Interviewer: The binder covers a surface where a charged patch adjoins exposed aromatic and aliphatic side chains. The target is a putative toxin-antitoxin system toxin component of the PIN family.

Target: MTPILVVIDTNVCLDLFVFNDTRWLHLLEGLKNGNIEAVTRADCHSEWLAVLEYPHLPIKIETKKNIIDMFDTLIKIVAPPEKSIILPRCSDKDDQKFLEIARDTNAKALITKDKALLKLARKIQLSASYSILTPEKFISTLVPN

Starting minibinder: MRKLNPRRIKKLVKLIRIWIDDGSLYLFTPEDLREMIIVIRASKESEKTKRSLIKQIEDFLAQ

How do they meet?

Designer: The binder's first helix runs past the target's Tyr54, Asn11 and several aspartates. The following loop covers target Phe19, and the second helix meets target His56. All structures and binding outcomes here come from computation, not measurement.

Interviewer: What does the binder edit D21Q do?

Designer: It is predicted to be neutral and is not kept. Binder Asp21 forms a salt bridge with target Lys115, whereas glutamine only rests against it, so that charge pair seems dispensable.

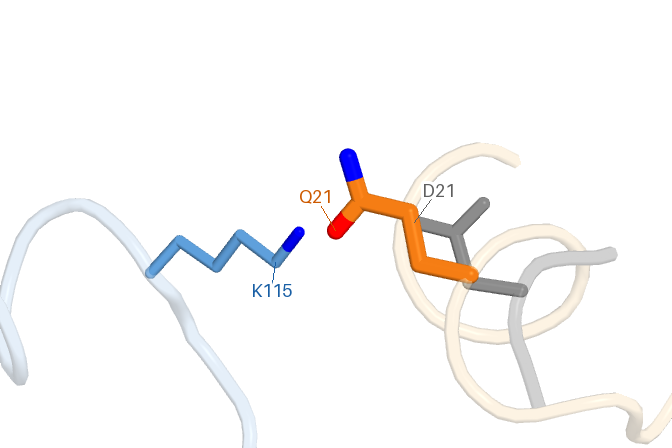
D21Q beside target Lys115, with the old side chain gray, the new one orange and target residues blue. Here and below, any dashes link polar atoms that lie close in one sampled model; some don't hold up in repeat predictions, and the text doesn't count them.

Interviewer: And I18Q, D21W and F28I together?

Designer: That mutant ranks lower and is dropped. Binder Ile18 lies against target Asn11, Lys113 and Asp114; glutamine adds a hydrogen bond to Asn11 but leaves Lys113. Binder Trp21 trades the salt bridge for contact with target Lys113 and Lys115. Binder Phe28 covers target Phe19 and Pro58, while isoleucine just grazes Phe19. Poorer nonpolar packing may be responsible, but no single edit can be blamed.

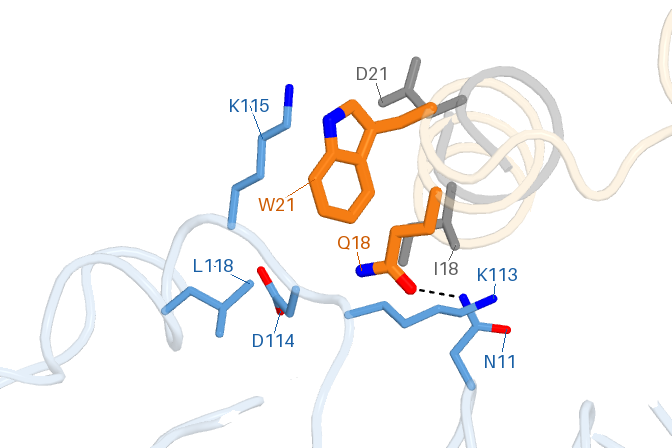
I18Q and D21W with target Asn11, Lys113, Asp114 and Lys115.

Interviewer: How does Q56G fare?

Designer: It ranks higher and becomes the best design so far. Neither glutamine nor glycine at this site in the binder's third helix holds a steady contact with the target, so the contacts don't explain the gain.

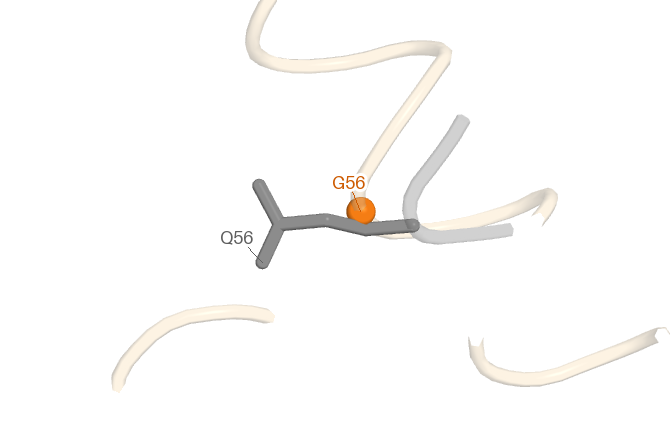
Q56G, with no target residue near enough to draw.

Interviewer: What about M1I?

Designer: It ranks far lower, so methionine stays. Binder Met1, at the chain's tip, only brushes target His56. The mutant cannot be placed on the target with confidence, which leaves the cause uncertain.

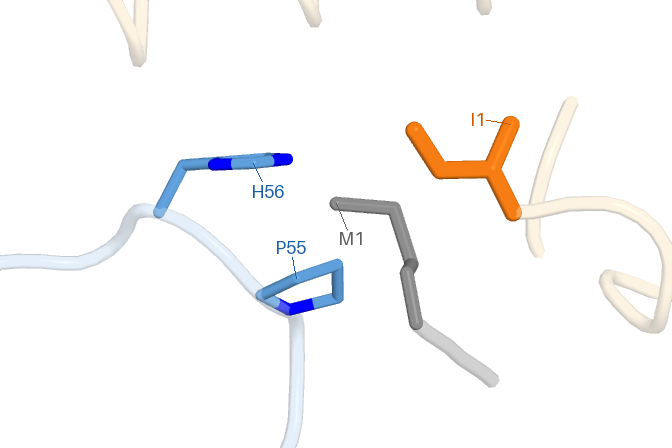
M1I laid onto the earlier design's pose, near target Pro55 and His56.

Interviewer: And R7N, in the first helix?

Designer: The ranking hardly moves, and arginine remains. Binder Arg7 pairs with target Asp94 but also sits near the positive target Lys97. Asparagine scarcely reaches Asp94, so removing an attraction and a repulsion together may even out.

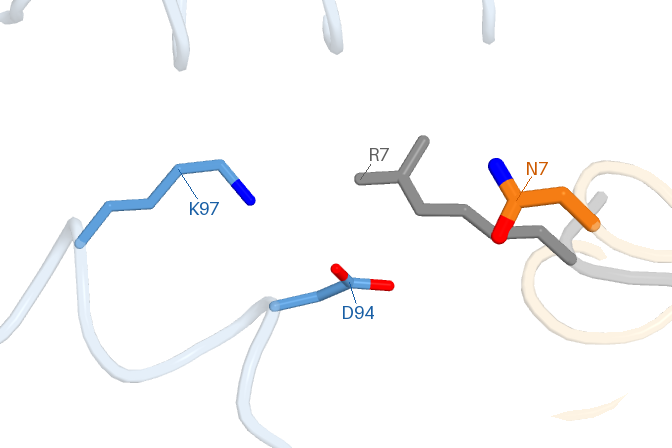
R7N with target Asp94 and Lys97.

Interviewer: What happens with F28H?

Designer: It is predicted to be neutral and is set aside. Histidine in this binder loop lies against target Phe19 as phenylalanine does, suggesting that either flat ring can serve.

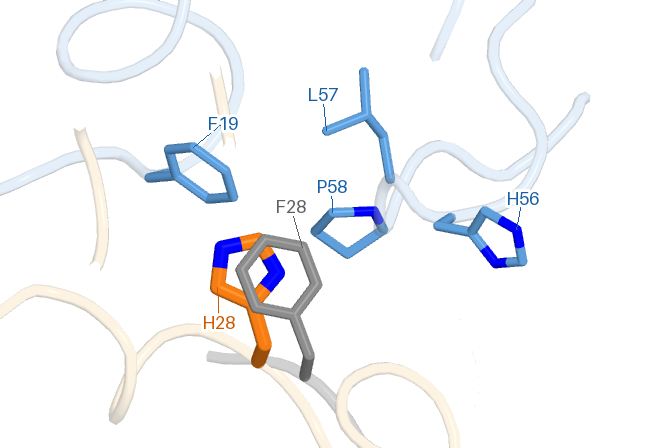
F28H with target Phe19, His56, Leu57 and Pro58.

Interviewer: And L15M?

Designer: It is predicted to weaken binding, so leucine stays. Binder Leu15, in the first helix, touches target Asn11, Leu14 and Tyr54, while methionine keeps only Tyr54. Branched leucine probably fills this spot better than a flexible, unbranched chain.

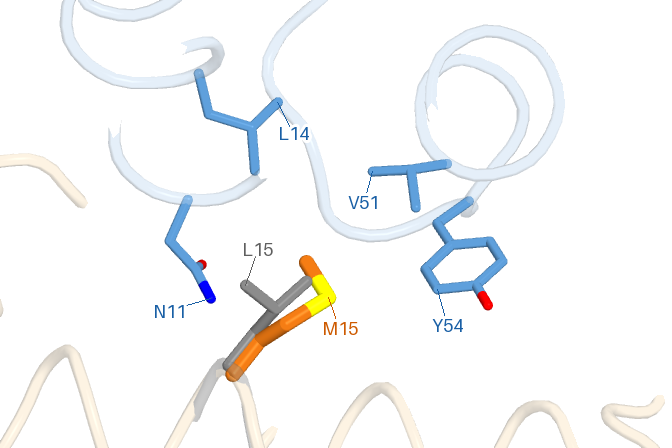
L15M among target Asn11, Leu14, Val51 and Tyr54.

Interviewer: What does S24Q do?

Designer: This mutant is predicted to bind far more tightly and becomes the best design so far. Binder Ser24, in the loop after the first helix, only skims target Arg23. The longer glutamine forms hydrogen bonds with target Asp15 and Lys113. Its amide can donate to a carboxylate and accept from a lysine, which plausibly explains the gain. Binder Asp22 also no longer sits close to the like-charged target Asp21.

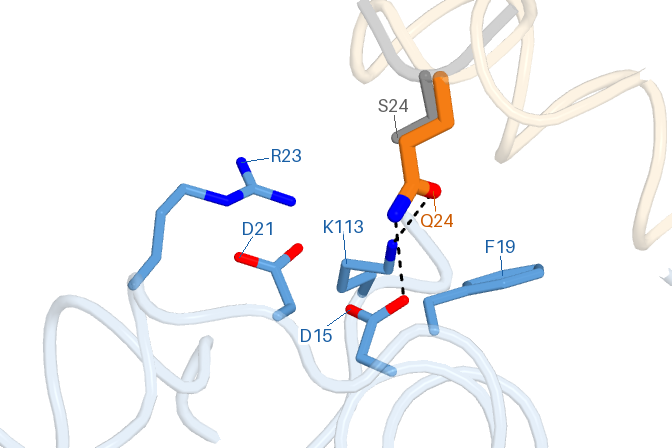
S24Q with target Asp15, Asp21, Arg23 and Lys113.

Interviewer: How about K10R, I20L and L27Y?

Designer: Together they are predicted to be neutral, and none is kept. Binder Lys10 has no lasting partner, whereas arginine bridges to target Asp92 and Asp94. Binder position 20 stays out of steady contact, and tyrosine at 27 takes over leucine's place on target Phe19. Exposed salt bridges may add little because water already solvates those charges well.

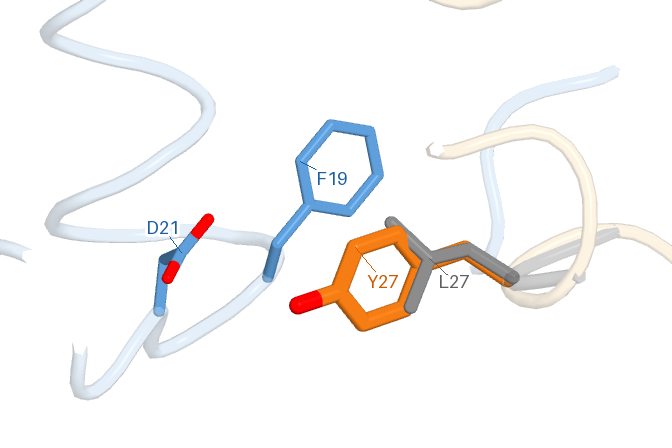
L27Y with target Phe19 and Asp21.

Interviewer: And R8E, D32I and E35K?

Designer: The combination is computed to be favorable, and all three carry forward. Binder Glu8 settles against target Tyr54, which arginine only grazes. In the binder's second helix, Ile32 replaces aspartate against target His56, while Lys35 mostly gives up glutamate's contact with that ring. Elsewhere, binder Met1 gains contact with His56, and binder Lys10 pairs with target Asp92. A nonpolar neighbor may suit the histidine, but the edits' effects cannot be separated.

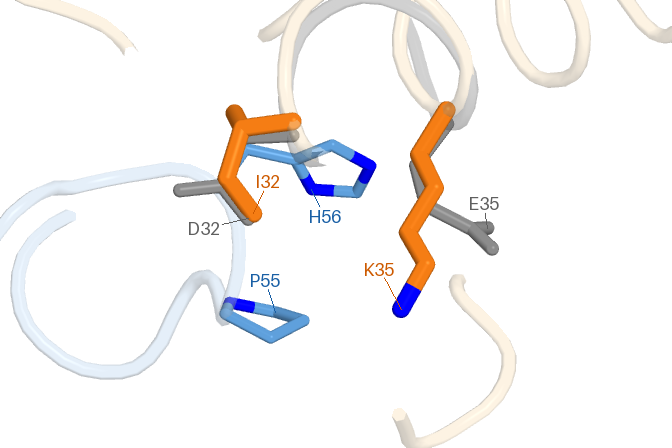
D32I and E35K with target Pro55 and His56.

Interviewer: What about E8D?

Designer: It ranks about level, so glutamate stays. The shorter aspartate still lies against target Tyr54 and adds a hydrogen bond to it, with no evident benefit.

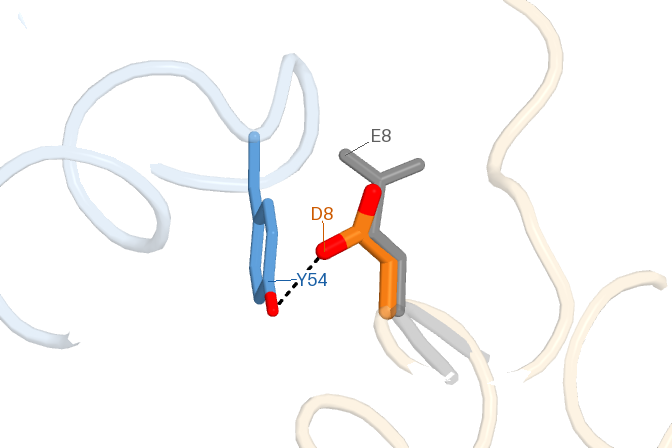
E8D beside target Tyr54.

Interviewer: And K11W, L15H and K35D?

Designer: The set is predicted to be neutral and is not adopted. Binder Trp11 loses lysine's salt bridge to target Glu47, keeps target Val51 and Tyr54, and reaches target Leu14. Binder His15 retains target Asn11 but lets go of Leu14, and binder Asp35 hydrogen-bonds to target His56. Tryptophan may be covering the surface that leucine vacates.

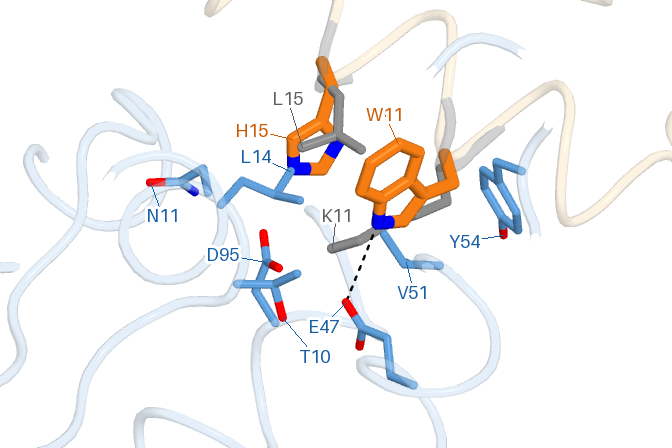
K11W and L15H with target Asn11, Leu14, Glu47, Val51 and Tyr54.

Interviewer: What do K10R, L27Y and A42E give?

Designer: They leave the ranking much the same and are not kept. Binder Arg10 adds target Asp94 to the existing pairing with Asp92, and binder Tyr27 again rests on target Phe19. Neither alanine nor glutamate at binder position 42 steadily engages the target.

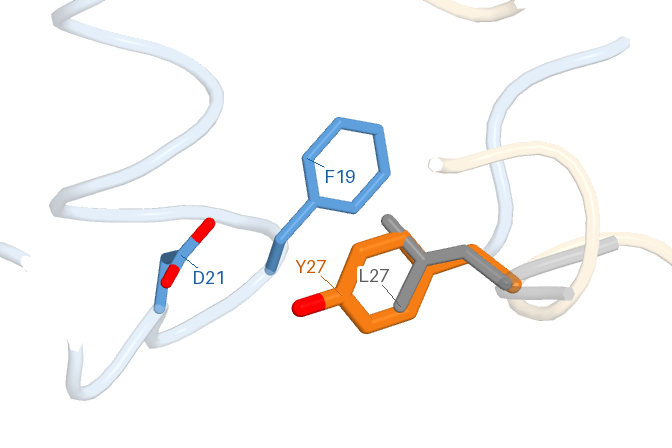
L27Y beside target Phe19 and Asp21.

Interviewer: How does M36F fare?

Designer: It is predicted to be neutral, and methionine remains. Both side chains reach from the binder's second helix to target His56, so an aromatic ring seems to offer nothing extra.

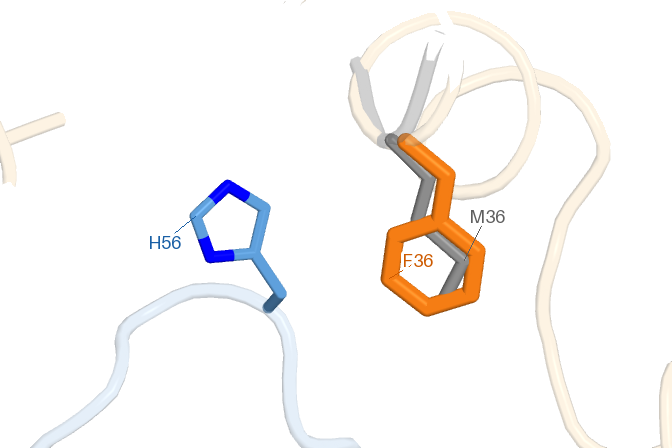
M36F beside target His56.

Interviewer: And I18Y?

Designer: This edit is predicted to be deleterious, so isoleucine stays. Tyrosine keeps target Asn11 and Asp114 and hydrogen-bonds to the latter, but loses target Lys113. Glutamine here makes a similar trade, suggesting that a compact nonpolar fit matters more than an added hydrogen bond.

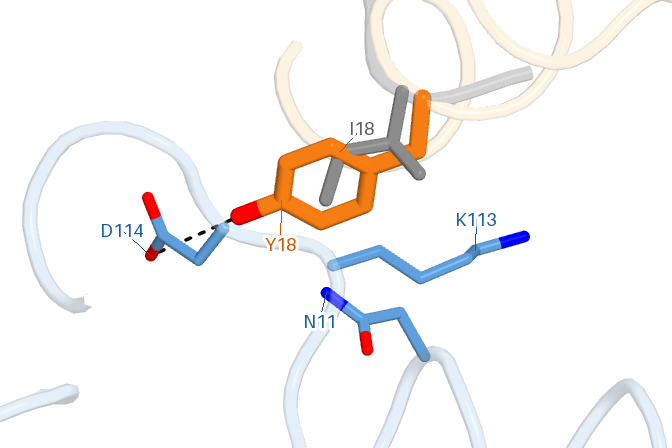
I18Y with target Asn11, Lys113 and Asp114.

Interviewer: What does K10E do?

Designer: The mutant ranks about the same and is not kept. Glutamate loses lysine's salt bridge to target Asp92, while binder Lys11 picks one up with target Asp94, perhaps compensating.

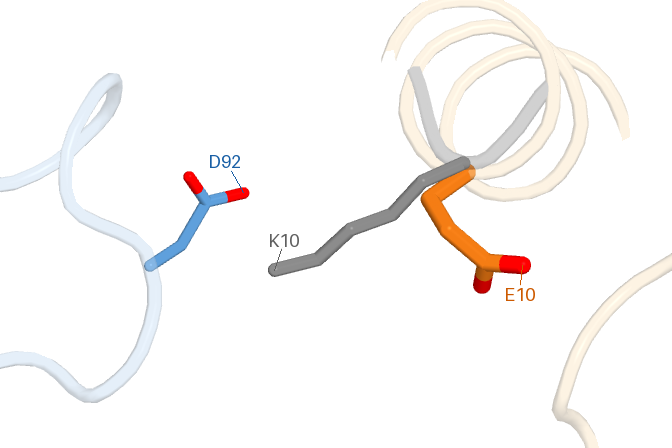
K10E near target Asp92.

Interviewer: Which design is best overall?

Designer: The one carrying R8E, S24Q, D32I, E35K and Q56G. It ranks far higher than the start, and its interface is predicted with confidence.

Final sequence: MRKLNPREIKKLVKLIRIWIDDGQLYLFTPEILRKMIIVIRASKESEKTKRSLIKGIEDFLAQ

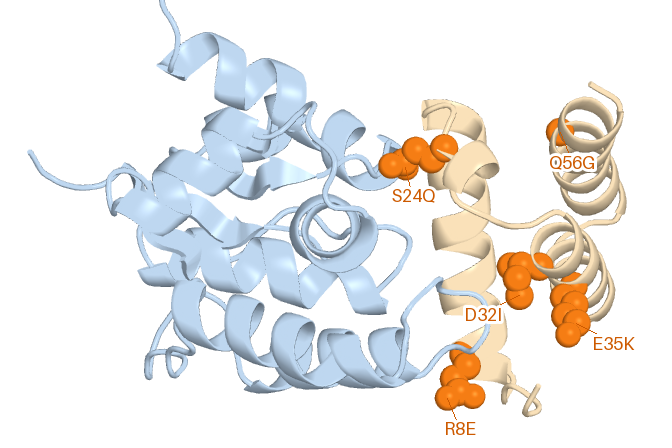
The final complex, with the target pale blue, the binder pale orange and side chains that differ from the start as orange spheres.

Interviewer: What does this target want from a binder?

Designer: The predictions favor branched nonpolar side chains on the binder's first helix: Leu15 against target Asn11 and Leu14, and Ile18 against target Asn11, Lys113 and Asp114. They strongly favor glutamine at binder position 24, with an amide that reaches target Asp15 and Lys113. Target Phe19 is covered by binder Trp19, Leu27 and a ring at 28, and target His56 by nonpolar residues of the second helix. Binder Glu8, Ile32 and Lys35 are supported only as a group, and binder Gly56 without a clear reason.

Charge looks negotiable at binder positions 7, 10 and 21, while binder Lys14 and Asp22 hold salt bridges that no edit tests. The predictions argue against methionine at 15, tyrosine at 18 and, for unclear reasons, isoleucine at 1, and against giving up close packing merely to add a hydrogen bond.